A binder for this site on a NUDIX domain-containing protein from Bacillaceae must cover a chemically mixed surface. Several glutamates lie among an arginine, aromatic rings and exposed backbone groups, much of this in loops, so a side chain that suits one neighbour may be unwelcome to the next. The starting design is a helical minibinder of 66 residues.

Target sequence: MGYLKQKVLAYIIREKHGKQELLVHGHRDYPEAGLQVPAGTAEAGEPLEQALFREIQEETGITDVQLLEKLEVYSYFNEYRNEVQERHVFLLRIIEKLPERWDHIVEGDGEDEGLVFICSWLPIEGLQLSGEMGKSLKLIQAARFRG

Starting binder sequence: MTELEKLEILSEFVKKGRQSAENLKEALKESGNPEDAAIIPILKKMLKGFSLAGMAIDKRKEELEQ

Computed backbone of the complex, before any changes:
């Protein structure tokens, strides 16, 4: 058993021509790592929503997003880090107009600092994400009906 | 050996290597010896490499399940 970490995951959605798309990123120099959503570990004493917006900015450069709701909390064991991640999945809606695809140099002082993320939009249906990051995608439709 | 068996060997190597680098990094940070200033960046680079390798191994395992 490893360390417990609070991790935030950002499901940032947009609607285009009546279809919902999710913001994802790959790694320019390490495409074998697959696709992910913006995510990161909350700092000691940092409120989860603050960590959420900080990680979104650091990993994508996006500053204008609207938090809609928290979809789920689930546990994930990261065997390479020997840590249990308490994953808090948040649903957000994009407010600003963004390109269909852009590169972003990851900021901050974390392990990913300096990597180049390739950000893009993909349809949510059938989407597969690395590291079980897609576990809560089915909850997006339920949230849409509630709000 | 099958590809899956090779990937399991690599996975164990990555887990152990990452744990060793992390343990050393924490020990050096706790001691606070300024002579270690050059070593911490090397350990951080190794940790990044191990994490990326782990993601690649997992992705390949998922591909083999199909």
């Amino acid at each position: 058993m490893g360390y417990l970490k609070q991790k935030v995951l950002a499901y940032i959605i947009r609607e285009k021509h009546g279809k919902q798309e999710l913001l994802v990123h790959g790694h320019r120099d390490y495409p074998e790592a697959g696709l992910q959503v913006p995510a990161g570990t909350a700092e000691a004493g940092e409120p989860l929503e603050q960590a959420l917006f900080r990680e979104i900015q650091e990993e994508t450069g996006i500053t204008d997003v609207q938090l809609l709701e928290k979809l789920e909390v689930y546990s994930y064991f990261n065997e390479y880090r020997n840590e249990v991640q308490e994953r808090h999945v948040f649903l957000l809606r994009i407010i600003e107009k963004l390109p269909e695809r852009w590169d972003h140099i990851v900021e901050g002082d974390g392990e990913d600092e300096g990597l180049v993320f390739i950000c893009s939009w993909l349809p949510i249906e059938g989407l597969q994400l690395s590291g079980e990051m897609g576990k809560s995608l089915k909850l997006i439709q339920a949230a849409r009906f509630r709000g | 050996m099958t590809e899956l068996e090779k990937l399991e060997i690599l996975s164990e190597f990555v887990k152990k290597g990452r744990q060793s680098a992390e343990n050393l990094k924490e020990a050096l940070k706790e001691s606070g010896n300024p002579e270690d200033a050059a070593i911490i960046p090397i350990l951080k680079k190794m940790l990044k490499g191990f994490s990326l390798a782990g993601m690649a191994i997992d992705k390949r395992k998922e591909e083999l399940e199909q």

All structures and binding outcomes described here are computed from models of the complex, and none is measured. Each trial edits the incumbent, the best design so far, and is compared with it. Edited residues belong to the binder, and the partners they touch belong to the target.

Trial 1 makes K15E and Q19V on the first helix. Lys15 lies against Glu79 and Tyr80 and forms a salt bridge with Glu79, while Gln19 only grazes Asn82. With these edits, the binder likely ranks below the incumbent. No reliable pose emerges. Repulsion between the new glutamate and Glu79 is plausible, although the valine may contribute.

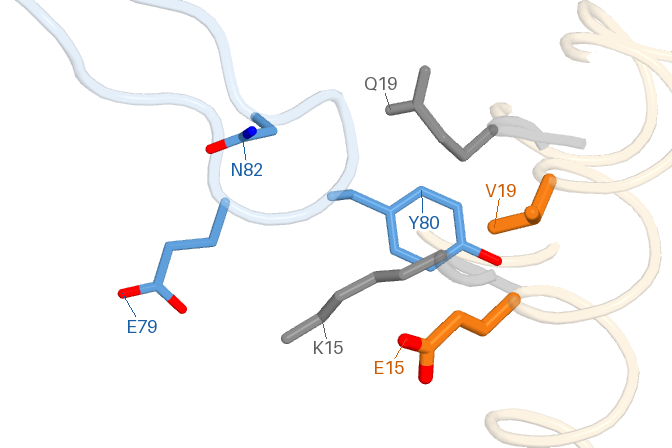
K15E and Q19V near Glu79, Tyr80 and Asn82, with old side chains in gray, new ones in orange and target residues in blue. These views use one predicted model apiece and draw its polar contacts as dashes; only those that persist from model to model count as bonds in the text.

Trial 2 makes K59N on the second helix, where the lysine rests on Gly34. Under this edit, the interface is predicted to become much stronger, and the variant becomes the incumbent. Asn59 hydrogen bonds to Ser130 and to the backbone of Glu32 and Ala33. A short amide, able both to donate and to accept hydrogen bonds, probably fits these polar groups better than a long, flexible lysine.

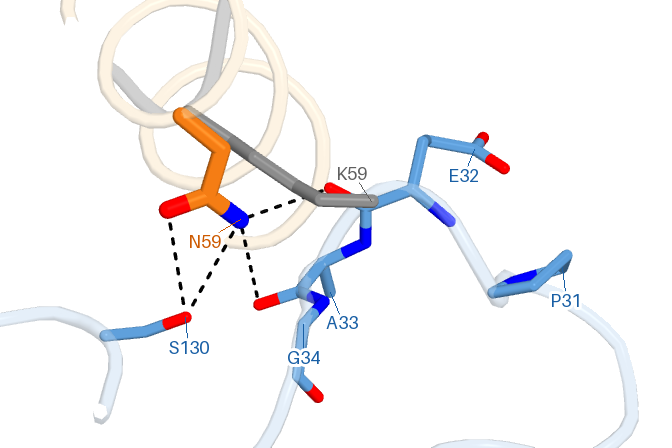
K59N among the target's Glu32, Ala33, Gly34 and Ser130.

Trial 3 combines A56Y and D58Y. Ala56 touches Glu32, and Asp58 both contacts Tyr80 and hydrogen bonds to it. When the tyrosines are introduced, predicted binding declines sharply. Tyr56 still meets Glu32, but Tyr58 instead lies on Gly131 and hydrogen bonds to Glu132, while the binder's Ile57 settles against Tyr80. The new contacts apparently cannot replace the aspartate's hold on Tyr80, though either edit could be costly.

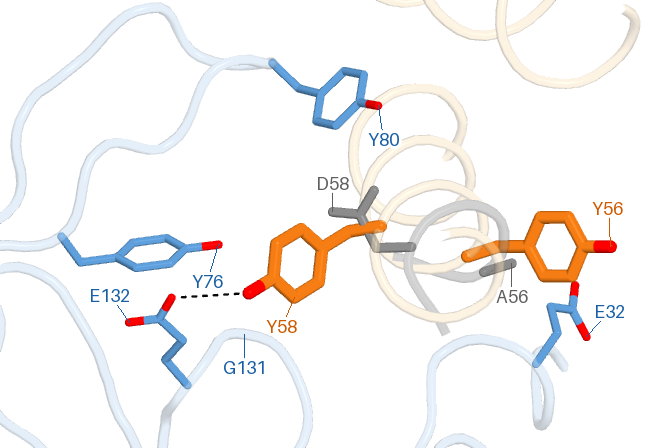
D58Y and A56Y with the target's Glu32, Tyr80, Gly131 and Glu132.

Trial 4 makes S11D, L47G and A56V. Ser11 hydrogen bonds to Tyr80, Leu47 brushes Glu111, and Ala56 touches Glu32. The variant's engagement with the target likely fades considerably. Its placement is uncertain, so the cause is open: the aspartate adds charge near Glu79, and both glycine and β-branched valine are poorer helix formers than the residues they replace.

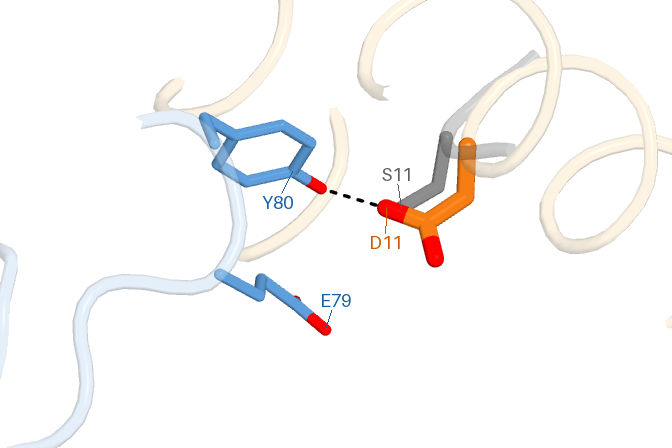
S11D beside the target's Glu79 and Tyr80.

Trial 5 pairs K48M with S51D. Lys48 contacts Glu111 and Leu115 and hydrogen bonds to the Glu113 backbone, while Ser51 hydrogen bonds to Glu111. Predicted binding improves after these edits, and both are carried forward. Met48 keeps the Leu115 contact and Asp51 forms a salt bridge with Arg81, although the binder's Arg18 loses its bridge to Glu111. A nonpolar partner for the leucine and a countercharge for the arginine may each help.

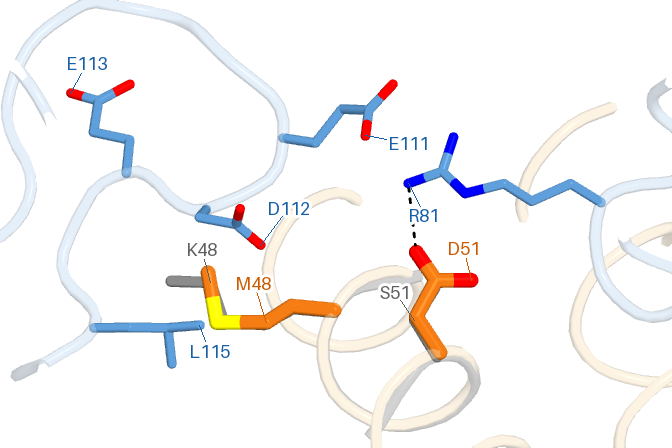
K48M and S51D near the target's Arg81, Glu111, Glu113 and Leu115.

Trial 6 makes R18I, M48I and A56M. Arg18 lies on Tyr80 and the like-charged Arg81, Met48 on Leu115, and Ala56 on Glu32. With these edits, the binder likely ranks alongside the incumbent, which is retained. The replacements keep those partners, Ile48 adds Glu111, Met56 adds Ala33, and the binder's Glu22 pairs with Arg81. These positions seem to tolerate aliphatic substitutes, unless gains and losses cancel.

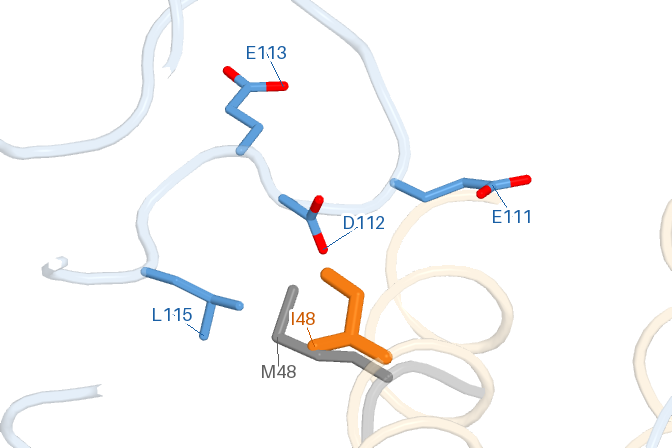
M48I beside the target's Glu111 and Leu115.

Trial 7 makes K15R and N59A. Lys15 contacts Tyr80 and pairs with Glu79, and Asn59 bonds to Glu32, Ala33 and Ser130. The interface is expected to become weaker. Arg15 touches Glu79 without a salt bridge, and Ala59 hardly reaches Glu32. Elsewhere in the binder, Gln66 gains a hydrogen bond to Gln128, Gly54 loses its backbone bond to Tyr80, and Met55 leaves Ser130. Removal of the asparagine's hydrogen bonds is the likeliest cost.

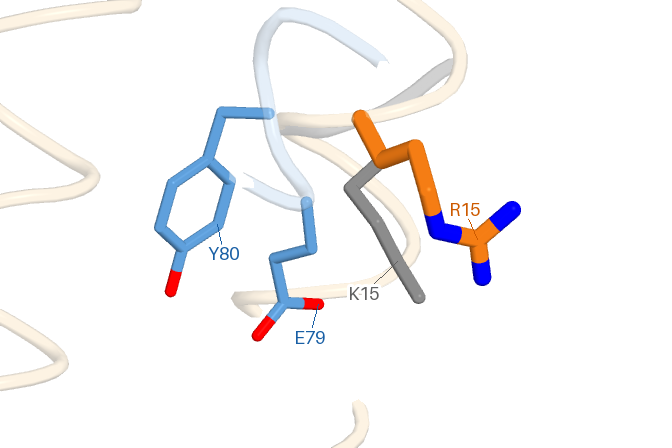
K15R beside the target's Glu79 and Tyr80.

Trial 8 combines S11Y and M55H. Ser11 sits against Tyr80 and hydrogen bonds to it, while Met55 spans Ala33, Gln36 and Ser130. When these edits are introduced, computed binding falls steeply. The models settle on no dependable arrangement. Tyrosine may crowd Tyr80, or histidine may be too rigid and polar for the methionine's place.

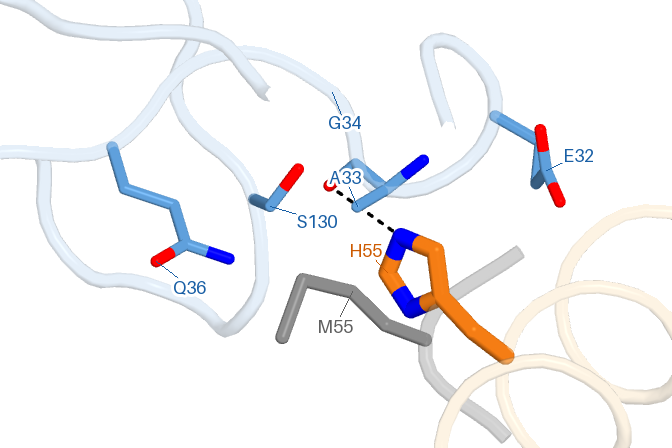
M55H near the target's Ala33, Gln36 and Ser130.

Trial 9 makes D51S, L52I and N59K. Asp51 pairs with Arg81, Leu52 rests on His27 and Tyr30, and Asn59 bonds to Glu32, Ala33 and Ser130. Engagement with the target likely fades markedly, and no pose can be trusted. Two edits restore starting residues, including the lysine already predicted to be much inferior at position 59, so the result says little about isoleucine.

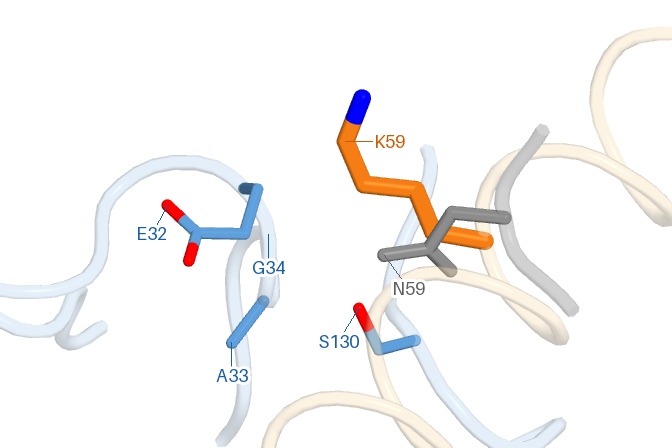
N59K among the target's Glu32, Ala33, Gly34 and Ser130.

Trial 10 makes R18K and M48Y. Arg18 contacts Tyr80 and Arg81, and Met48 contacts Leu115. Predicted binding deteriorates greatly. Lys18 keeps the same neighbours, while Tyr48 hydrogen bonds to His27 and spreads over Glu111, Asp112 and Leu115. The binder's Lys25 gains a salt bridge to Glu111 and its Lys44 a bond to the Asp109 backbone, though its Glu22 approaches the like-charged Glu111. These largely favourable-looking contacts do not explain the loss.

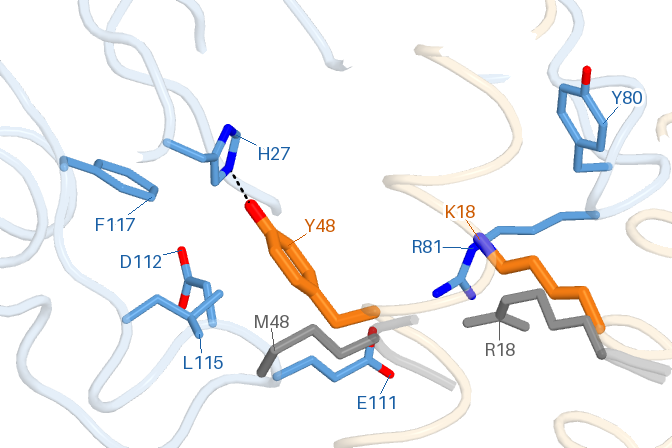
M48Y and R18K with the target's His27, Tyr80, Arg81, Glu111 and Leu115.

Trial 11 pairs S11W with N59M, replacing the serine bonded to Tyr80 and the asparagine bonded to Glu32, Ala33 and Ser130. The binder likely ranks far below the incumbent. It has no well-defined position on the target. Methionine cannot reproduce the amide's hydrogen bonds, and tryptophan may be too large to sit beside Tyr80.

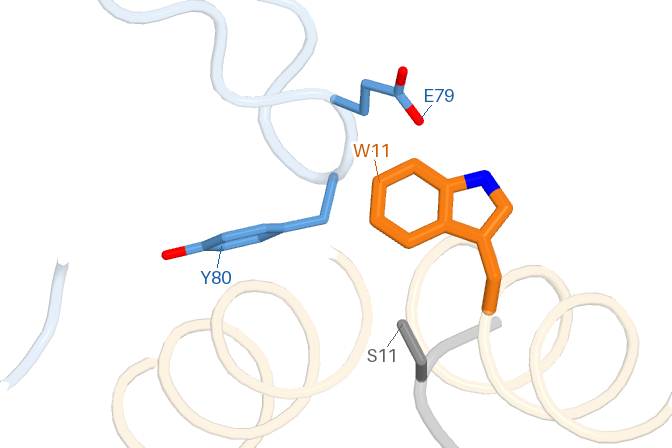
S11W beside the target's Glu79 and Tyr80.

Trial 12 makes K15E, R18E and L52F. Lys15 pairs with Glu79, Arg18 lies on Tyr80 and Arg81, and Leu52 meets His27 and Tyr30. Under these edits, the interface is predicted to become much weaker, with no credible pose. Two charge reversals bring acids toward a glutamate-rich surface, which may repel them, and the phenylalanine may also fit poorly.

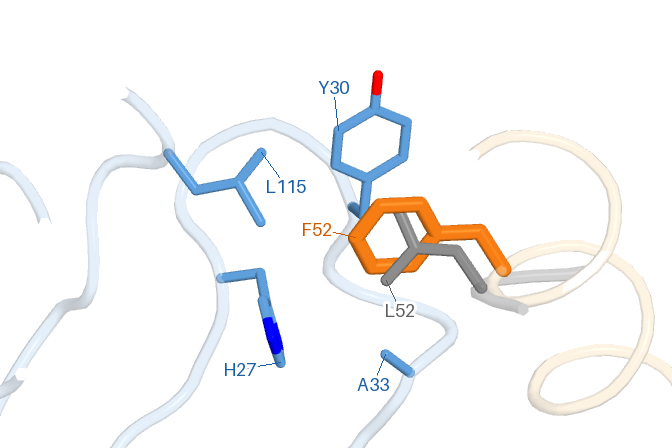
L52F near the target's His27, Tyr30, Ala33 and Leu115.

Trial 13 combines R18D and M55Y. Arg18 contacts Tyr80 and Arg81, and Met55 contacts Ala33, Gln36 and Ser130. When the pair is introduced, modelled binding declines. Yet Asp18 forms a salt bridge with Arg81, and Tyr55 keeps the old partners, adds Gly131 and hydrogen bonds to Gln36. The binder's Gln19 also touches Arg81 and bonds to the backbone of Glu79 and Tyr80. Nothing in these contacts accounts for the decline.

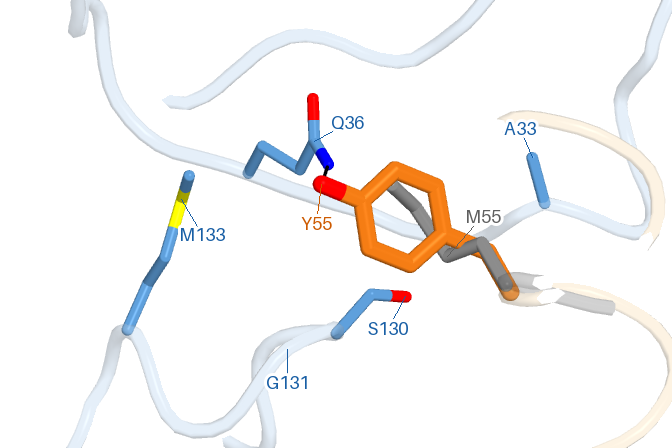
M55Y with the target's Ala33, Gln36, Ser130 and Gly131.

Trial 14 makes I57Y, at a residue that only skims Tyr80. Engagement with the target likely remains steady, and the incumbent stays. Tyr57 makes no lasting contact, and the binder's Asp51 comes near the like-charged Glu111. The position probably lies too far to the side for a ring to matter.

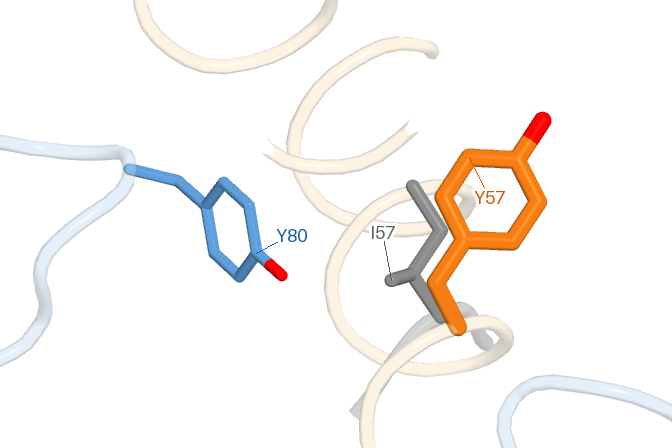
I57Y and the target's Tyr80.

Trial 15 makes S11A, K15I and G49L. Ser11 hydrogen bonds to Tyr80, Lys15 touches Tyr80 and pairs with Glu79, and Gly49 has no stable partner. Predicted binding improves, and all three edits pass into the incumbent. Ala11 lies on Tyr80, Ile15 on Glu79 and Tyr80, and Leu49 on Tyr30. Elsewhere, the binder's Arg18 and Lys25 form salt bridges with Glu111, and its Leu47 packs there. Arg18 leaves Tyr80, Gly54 loses its bond to that tyrosine, and Met55 leaves Ser130. The old polar bonds at positions 11 and 15 thus appear dispensable. Nonpolar cover for the target's tyrosines and a steadier helix may explain the gain, but no edit can be credited alone.

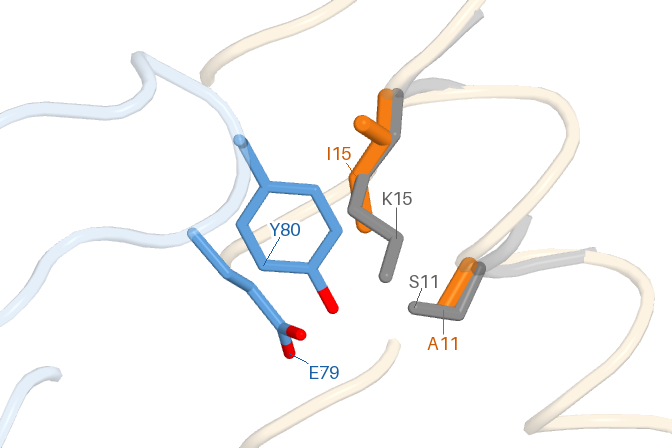
K15I and S11A beside the target's Glu79 and Tyr80.

Trial 16 pairs R18Q with M55Q. Arg18 now contacts Arg81 and bridges to Glu111, while Met55 rests on Ala33. With these edits, the binder likely ranks below the incumbent. The glutamines keep Arg81 and Ala33, and Gln55 hydrogen bonds to Gln36. The binder's Glu22 pairs with Arg81, its Met48 reaches Glu111, and its Gly54 bonds to Tyr80 again. The lost bridge to Glu111, or a more polar residue over Ala33, may outweigh these gains.

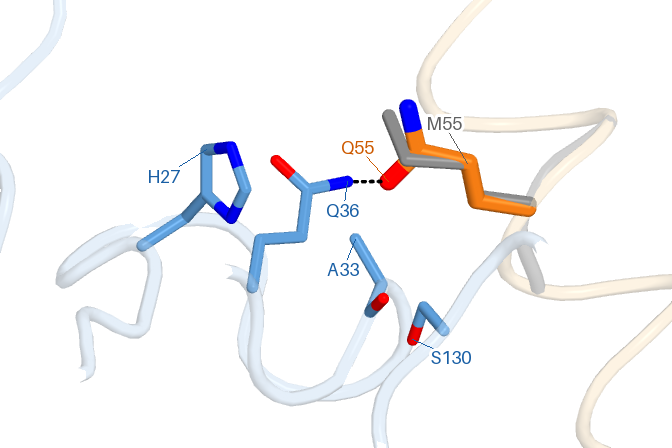
M55Q near the target's His27, Ala33, Gln36 and Ser130.

Trial 17 makes A11F, A56D and I57K. Ala11 contacts Tyr80, Ala56 contacts Glu32, and Ile57 grazes Tyr80. The interface is expected to become far weaker. Phe11 lies on Glu79, Lys57 pairs with it, and Asp56 sits against the acidic Glu32. Tyr80 loses its contact with the binder's Val14 and its hydrogen bond with Asp58, while gaining contacts with Asp51 and Met55. This suggests a shift of the binder, perhaps forced by bulk at position 11.

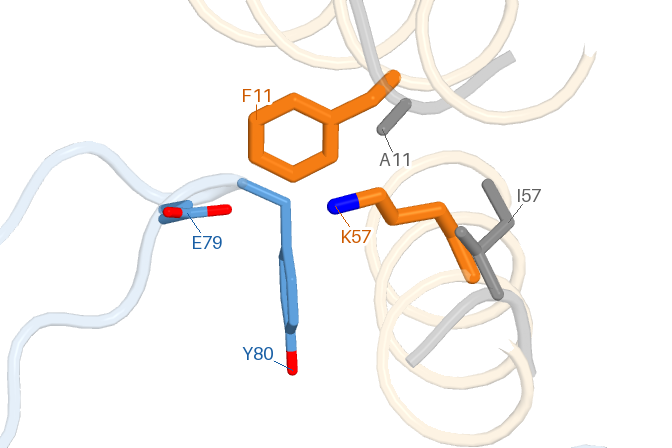
A11F and I57K beside the target's Glu79 and Tyr80.

Trial 18 makes D58H. Asp58 sits against Tyr80 and hydrogen bonds to it, close to the like-charged Glu79. When histidine is introduced, predicted binding declines sharply. His58 scarcely reaches Tyr80. Because the edit stands alone, it implies that the aspartate's fit and hydrogen bond are worth more than relief from the neighbouring charge.

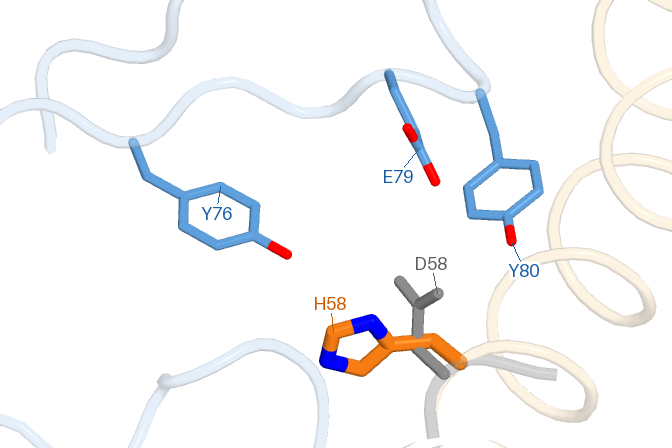
D58H near the target's Tyr76, Glu79 and Tyr80.

The best design overall is that of trial 15, carrying S11A, K15I, K48M, G49L, S51D and K59N. It is predicted to bind far better than the starting design, and its interface is modelled with confidence.

Final binder sequence: MTELEKLEILAEFVIKGRQSAENLKEALKESGNPEDAAIIPILKKMLMLFDLAGMAIDNRKEELEQ

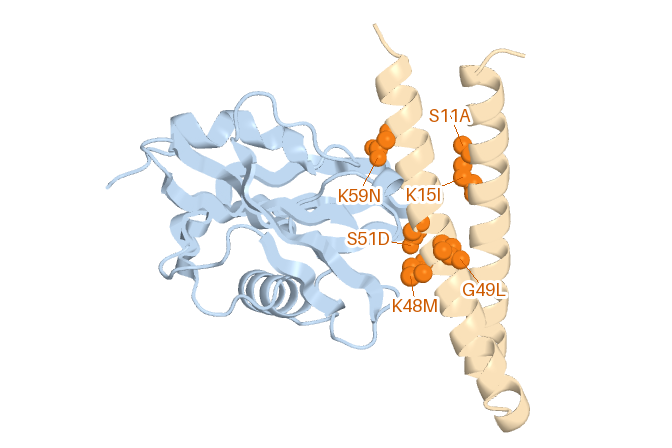
The final complex, with the target in pale blue, the binder in pale orange and the side chains that differ from the start as orange spheres.

The predictions favor, most clearly, two short polar residues on the binder's second helix, each supported by an isolated edit: Asp58 for the target's Tyr80, and Asn59 for Ser130 and the backbone of Glu32 and Ala33. The remaining preferences rest on combined edits or retained contacts. They call for nonpolar side chains around the target's rings, with a small Ala11 alongside Val14 and Ile15 at Tyr80, and Leu49 and Leu52 at Tyr30. Aliphatic residues also suit position 48, over Leu115, and position 55, over Ala33. Charges are favored where they find a partner, as Asp51 does with Arg81, and Arg18 and Lys25 do with Glu111.

The models argue against aromatic bulk at positions 11 and 48, an acid at 15, and replacement of Met55, Asp58 or Asn59. Extra contacts alone are a poor guide, since several variants that gain hydrogen bonds and salt bridges are still predicted to bind less well.